Side-chain choices in a minibinder for spermidine synthase

The target is a bacterial spermidine synthase: MNERKPDADPGVAAGSRRTSFESYMRFLAEAPRDGTPVVLETETALSLHFDVLATQSFMSRRDPDRLVLGYTRTMMGFLLLHPSPARISVIGLGGGSLVKYCYRHLPATRVVAVEIDPAVIALRERFRIPPDDVRLQVVCADGAEYVRGREARPEVILVDGFLADGMPLQLGSAGFYAACHARLADDGMLVANFLASDRGMPHYLGAVRAVFGASMSVARAEDSCNYTLFAWKGPPRLPSLQTLLARARALEAVHALKLTPTARRMKRGEAVAADPDAWHALARPRDTL

The starting minibinder is: MTEINPKMTKEGALDMADPNNPEDVKAFKEFSKEYDEFEKEFNEEFDEFVKENGLEGNKELKKLLYATGFSQLFLEHQAEKD

Predicted starting complex, target first:
Amino acid sequence: MNERKPDADPGVAAGSRRTSFESYMRFLAEAPRDGTPVVLETETALSLHFDVLATQSFMSRRDPDRLVLGYTRTMMGFLLLHPSPARISVIGLGGGSLVKYCYRHLPATRVVAVEIDPAVIALRERFRIPPDDVRLQVVCADGAEYVRGREARPEVILVDGFLADGMPLQLGSAGFYAACHARLADDGMLVANFLASDRGMPHYLGAVRAVFGASMSVARAEDSCNYTLFAWKGPPRLPSLQTLLARARALEAVHALKLTPTARRMKRGEAVAADPDAWHALARPRDTL
Amino acid sequence: MTEINPKMTKEGALDMADPNNPEDVKAFKEFSKEYDEFEKEFNEEFDEFVKENGLEGNKELKKLLYATGFSQLFLEHQAEKD
């Protein structure tokens, strides 16, 4: 509680414009680096960090349910296969961007969000995540254990679970993906977020392929700092590109998402997923800027 | 979670554009111009901050501040336009 108001706190600047450069830089220089969740607050935005090198979540104050980070928009590519799923499980809550979007814009959908860190859950109200009701439940649990449960079977599992030191190993194992496959509805799909800098990505993709076979696609996310895995139950091919584009155009009338480019990336991503020898070249370590 | 990288952000925007769609090409050119103008202004302010705070010799902190600060302020810059 050491905020010097009003001149030192960007979120207190008198209804004016952008946070000053100096205020941001000073805050970043002083932020803890021990894995404690850090909330960076400005007049226009709220962001969550476990490591100041990475953004866990970013929320617009003017439109709190908007998907600001590009990878979250790419993960919504599941709409091309499931435009109105009855159930979605979200592994990893963060600031709740995927959860809030699905809750608001998929009104027939029941959402279960699973978060292992109670300190992240404690930020729920600050990130404008709605309280639990008949369509939304936030569960404090390990996502890898949660998916082994025998409750209702979602059509979609979204995986966006990270700790300060990256994606936990239990969310990248063949056992985890097998549990996801068993938990999914018969026509369900898994959508997973990977950091482009994660050198373990060939291992994760190999584990996914061992479970889902050729029914997978690897797409670069909108901002290219992430890859999105799509893996589905059923035939080992997505619908034709023409079909996916028609679906994308229809969905873009309702969703402010870039689904046409996402459809193209998902279809191209089948070839990426089919070439394990090239998977090591997908990773882009941070130091190669 | 994401690690916003300035070069990869432009690469992503280019990859989202259909080169045979004139509206996509126009949108990418506008994005690229805004990005380059933002980057120029950010770099000038960042260099001044580094000098005023005696950070020239602390390469690790400079790299951290640049990457994270750029990401945050660019996202806010884009959010304000909506």

All structures and binding effects described here are predicted by computation, not measured in a laboratory.

Would threonine in place of Glu76, in the binder's third helix, disrupt binding? No, predicted binding looks undisturbed. Glutamate hydrogen-bonds to target Thr42 and rests against Phe58, while the shorter threonine only grazes them. A new hydrogen bond from binder Glu80 to target Thr44 may help compensate. The starting design stays.

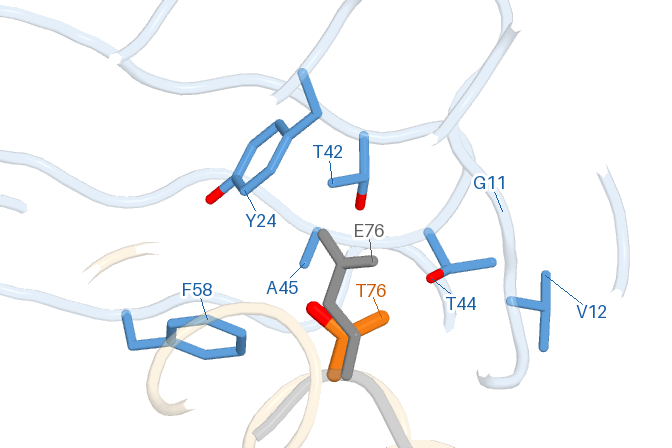
Threonine in place of Glu76 near target Thr42, Thr44 and Phe58, with the old side chain gray, the new one orange and target residues blue. The close-ups each come from a single predicted structure, whose polar contacts are dashed; the text counts only contacts that most of the models share.

Would a variant with glutamate in place of Lys63, in the same helix, bind better or worse than the starting design? Neither; it is predicted to bind about the same. Lysine only brushes target Asp287 and glutamate finds no lasting partner, which probably explains why reversing the charge matters so little. Lys63 remains.

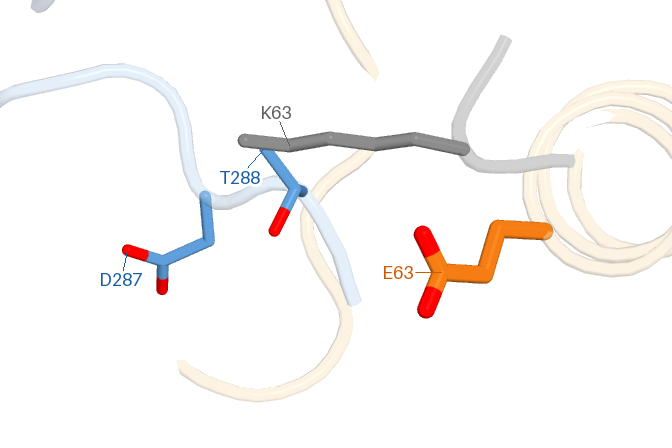
Glutamate in place of Lys63, with target Asp287 and Thr288.

Does valine in place of Glu3, in the binder's opening loop, outperform the starting design? No, the two are predicted to perform alike. Valine keeps contact with target Ala54 and Arg286 but gives up the salt bridge to Arg286, a hydrogen bond to Ser197 and contact with Leu195. Those interactions appear dispensable, though Glu3 is retained.

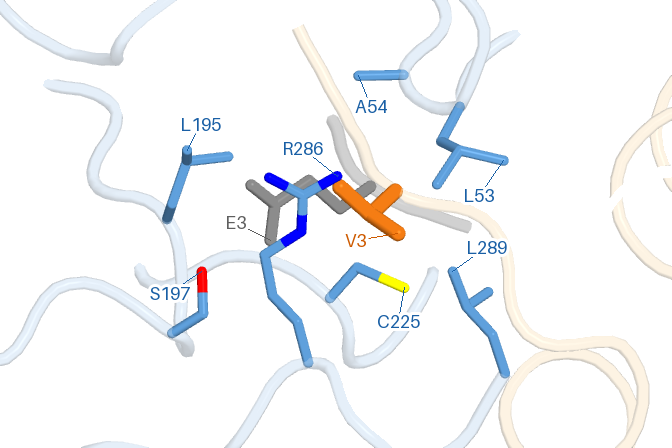
Valine in place of Glu3, with target Ala54, Leu195, Ser197 and Arg286.

Does isoleucine in place of Glu3, together with threonine in place of Met8 in the first helix, improve binding? No, the computed effect is roughly neutral. Isoleucine preserves the packing against target Ala54, Leu195 and Arg286 without glutamate's polar bonds. Threonine largely loses methionine's contacts with target Cys225 and Arg284. Neither substitution is kept.

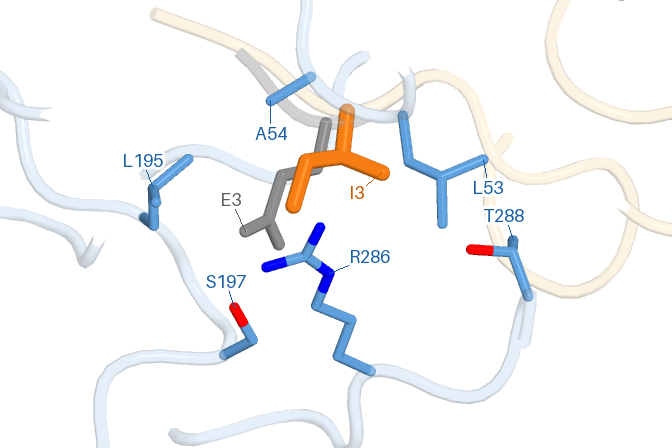
Isoleucine in place of Glu3, with target Ala54, Leu195, Ser197 and Arg286.

Would tryptophan in place of Asn5, in the opening loop, help or hurt the interaction? Neither, really, according to the prediction. Asparagine skims target Cys225, whereas the large ring reaches target Leu289. Meanwhile, binder Met16 loses its packing against target Arg265. An added contact need not be a net gain, and Asn5 stays.

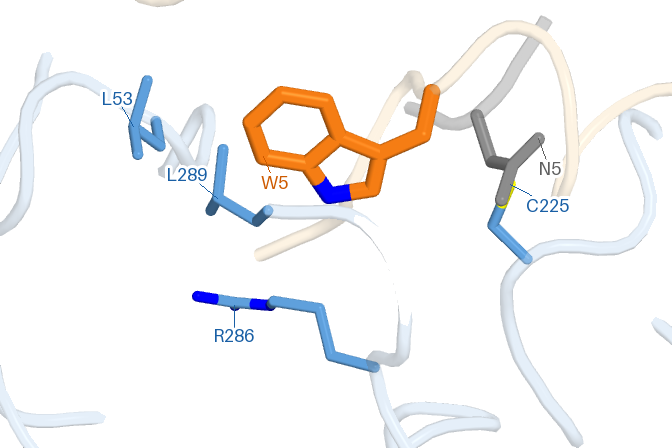
Tryptophan in place of Asn5, with target Cys225 and Leu289.

Does asparagine in place of Met16, in the first helix, improve binding, or is it a liability? Neither; it is modelled as neutral. Methionine lies against target Glu222, Lys258, Pro261 and Arg265. Asparagine keeps the Glu222 contact and hydrogen-bonds to Arg265, apparently an even trade of packing for polar bonding. The starting design still stands.

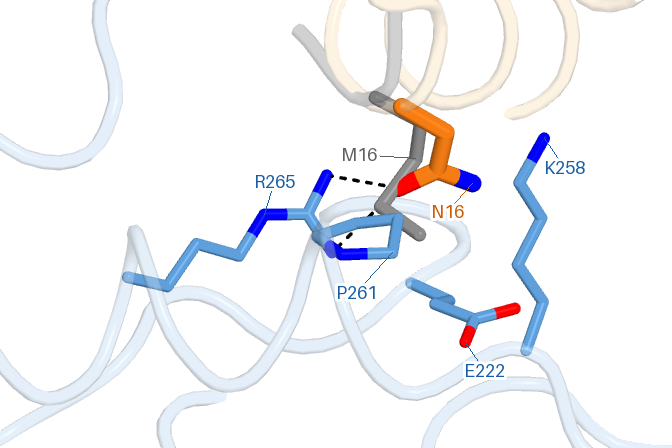
Asparagine in place of Met16, with target Glu222, Lys258, Pro261 and Arg265.

Would phenylalanine in place of Thr68 and tryptophan in place of His77, both in the third helix, disrupt binding? No, they greatly enhance predicted binding, and both enter the best design so far. Threonine reaches only target Leu28 and Val52. Phenylalanine adds Tyr24, Phe27, Leu40 and His49, filling out a largely aromatic and hydrophobic patch of the target. Position 77 makes no lasting target contact before or after, so Phe68 is the likelier cause, although this round does not separate the two.

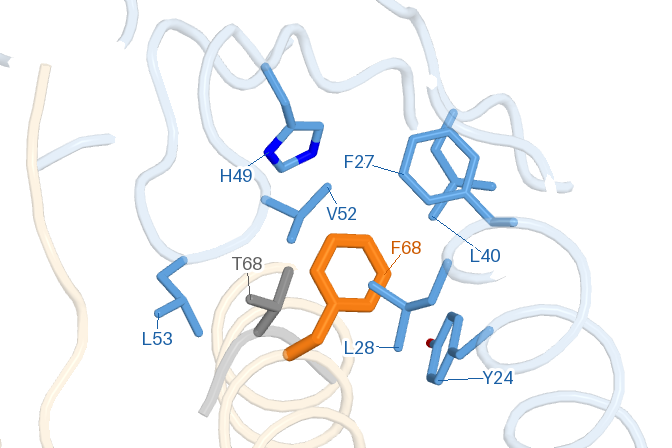
Phenylalanine in place of Thr68, with target Tyr24, Phe27, Leu28, Leu40, His49 and Val52.

Would a variant with histidine in place of Thr2, in the opening loop, and tryptophan in place of Gln72, in the third helix, bind better or worse than the best design so far? Worse, the prediction says, so both are dropped. Histidine keeps the backbone pairing with target Thr55 but loses threonine's hydrogen bond to Asn226. Tryptophan still bonds to target Ser47 and spreads onto Thr42, Ala45 and Phe58, but loses glutamine's contact with Tyr24 and its bond to His49. Binder Phe68 also parts from target Leu28. Lost hydrogen bonds or crowding could be responsible, and neither substitution can be blamed alone.

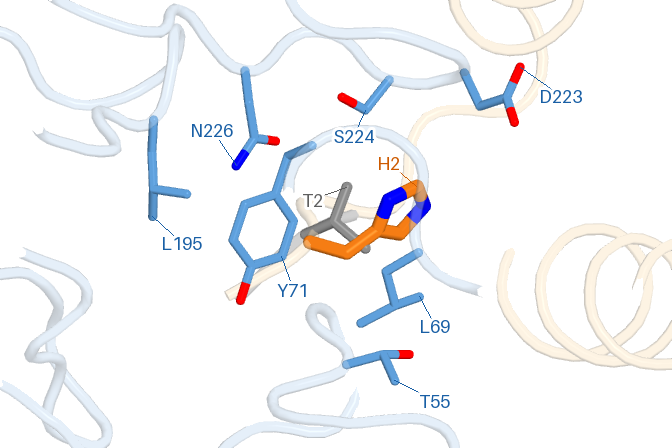
Histidine in place of Thr2, with target Thr55, Leu69, Tyr71 and Asn226.

Does a variant with lysine in place of Gly12, in the first helix, and aspartate in place of Phe68 outperform the best design so far? No, it is predicted to underperform by a wide margin and is set aside. No reliable bound arrangement emerges, so its contacts cannot be read. Putting a charge where phenylalanine covered the hydrophobic patch is plausibly costly. Lysine may also contribute by adding bulk and positive charge where glycine sat near target Asp223 and Arg265.

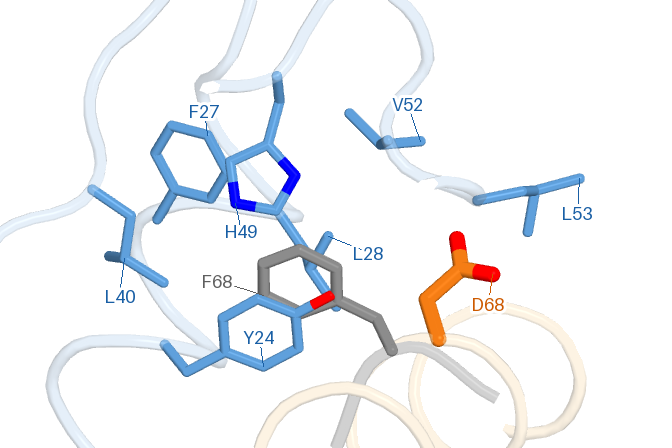
Aspartate in place of Phe68, with target Tyr24, Phe27, Leu28 and Leu40.

Does phenylalanine in place of Thr9, in the first helix, improve binding? Yes, predicted binding improves, and Phe9 joins the best design so far. Both side chains only graze target Asp223, so their direct contacts do not explain the gain. Small shifts occur elsewhere, with binder Met8 gaining target Ser224 and losing Arg284, and the effect may be indirect.

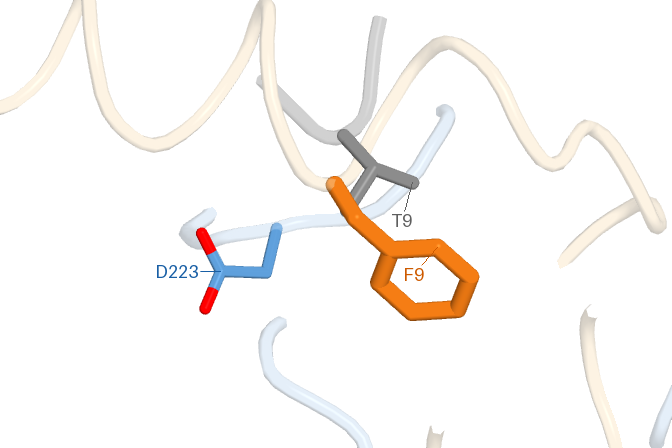
Phenylalanine in place of Thr9, with target Asp223.

Would aspartate in place of Asn5 and tyrosine in place of Met16 help or hurt? Neither, really; computed binding is about level, and neither is adopted. Aspartate rests against target Cys225, as asparagine now does. Tyrosine keeps target Pro261 and Arg265 while exchanging Glu222 for Lys258, again suggesting that binder position 16 is tolerant.

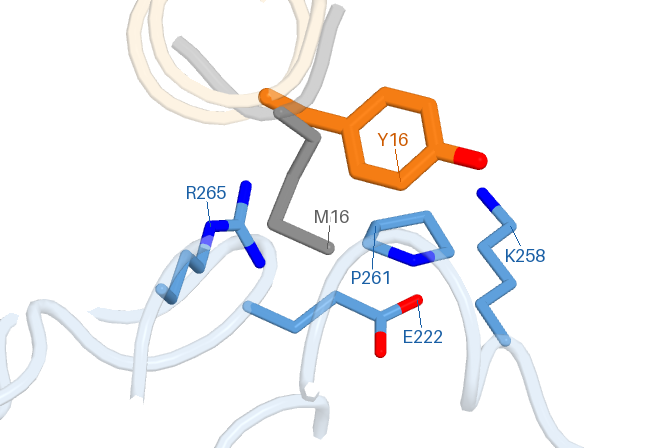
Tyrosine in place of Met16, with target Glu222, Lys258, Pro261 and Arg265.

Do glutamate in place of Asp15, in the first helix, and glutamine in place of Glu76 improve binding, or are they a liability? Neither; the pair is predicted to be neutral and is not carried forward. Glutamate preserves the negative charge and the salt bridges to target Arg220 and Arg265. Glutamine preserves the hydrogen bonds to target Thr42 and Thr44, whose hydroxyl groups do not need a charged partner.

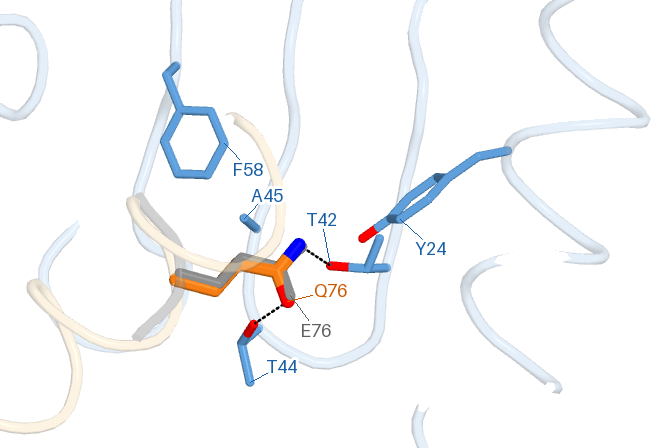
Glutamine in place of Glu76, with target Thr42, Thr44, Ala45 and Phe58.

Would lysine in place of Asp15 and methionine in place of Phe68 disrupt binding? Yes, predicted binding is severely disrupted, and both are rejected. Lysine forfeits the salt bridges to target Arg220 and Arg265 and brings its positive charge close to Arg220. Methionine still meets target Tyr24, Phe27 and Leu28 but misses Leu40 and His49. Repulsion and poorer coverage of the patch may both matter, in unknown shares.

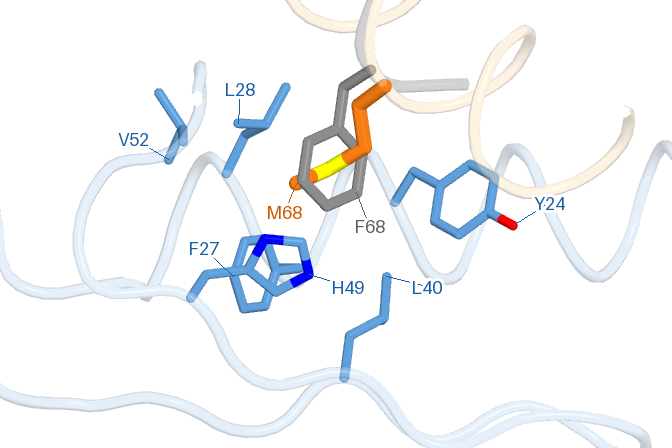
Methionine in place of Phe68, with target Tyr24, Phe27, Leu28, Leu40 and His49.

Would a variant with serine in place of Glu48, in the second helix, and methionine in place of Lys81, in the third, bind better or worse than the best design so far? Neither; expected binding is about the same, and neither is kept. Serine brushes target Arg18 where glutamate had no regular partner, and methionine loses lysine's faint contact with target Arg62. Both positions seem peripheral.

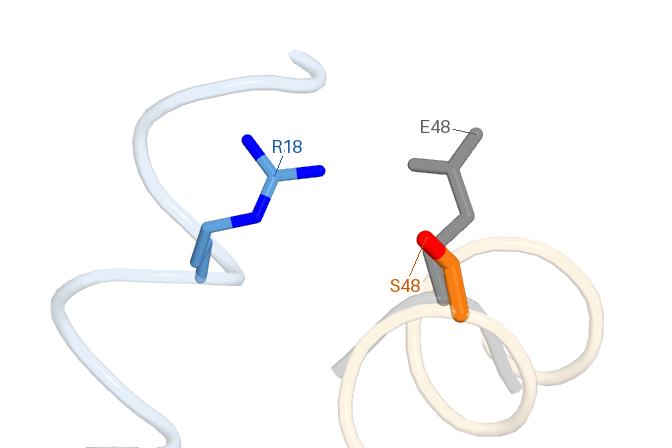
Serine in place of Glu48, with target Arg18.

Does a variant with valine in place of Met1, at the binder's amino terminus, and aspartate in place of Met16 outperform the best design so far? No, they are predicted to perform alike, so the design is unchanged. Valine trades target Ala54 for Leu195 and keeps the hydrogen bonds to Tyr71, Asp160, Asn193 and Asn226, which come from the binder's backbone. Aspartate forms a salt bridge with target Arg265 but sits near the negative Glu222, so attraction and repulsion may cancel.

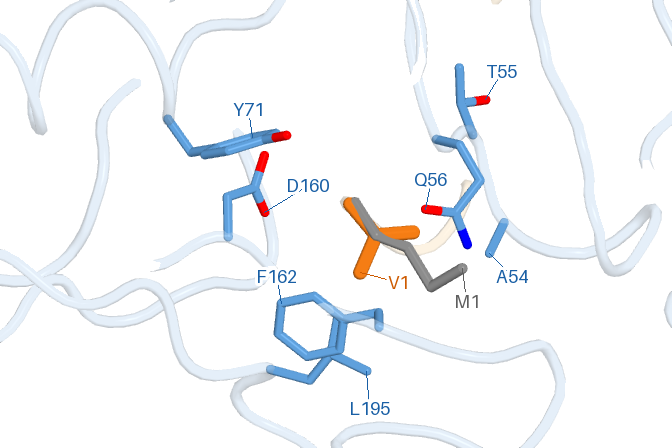
Valine in place of Met1, with target Gln56, Tyr71, Asp160, Phe162 and Leu195.

The best design overall carries Phe9, Phe68 and Trp77, and is predicted to bind far better than the start, with a confidently modelled interface: MTEINPKMFKEGALDMADPNNPEDVKAFKEFSKEYDEFEKEFNEEFDEFVKENGLEGNKELKKLLYAFGFSQLFLEWQAEKD

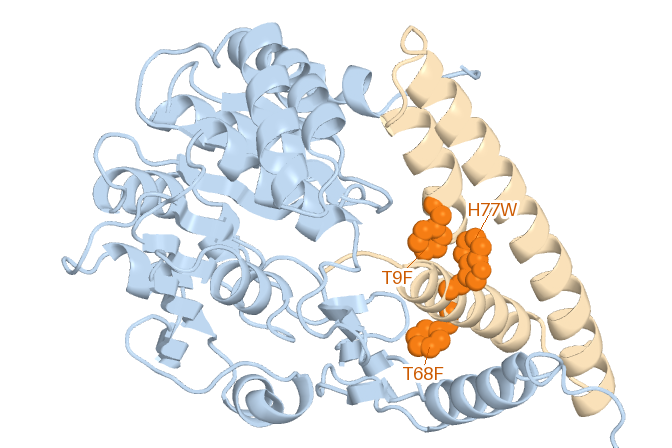
The final complex, with the target pale blue, the binder pale orange, and the substituted Phe9, Phe68 and Trp77 as orange spheres.

What, then, does this target want? The predictions favor a large aromatic side chain at binder position 68, against target Tyr24, Phe27, Leu28, Leu40 and His49. They favor an acid at position 15, facing target Arg220 and Arg265, and phenylalanine over threonine at position 9, for reasons that remain unclear. They also support keeping the hydrogen-bonding Thr2 and Gln72. In the model, the opening loop is held by backbone hydrogen bonds, while binder Phe42, Phe46, Phe49, Leu65 and Leu73 cover the target helix bearing Phe21 and Met25, though no round tests those five residues.

Binder positions 1, 3, 5, 16 and 76 accept the alternatives tried with little predicted change. The combinations to avoid are lysine at 12 with aspartate at 68, lysine at 15 with methionine at 68 and, less severely, histidine at 2 with tryptophan at 72.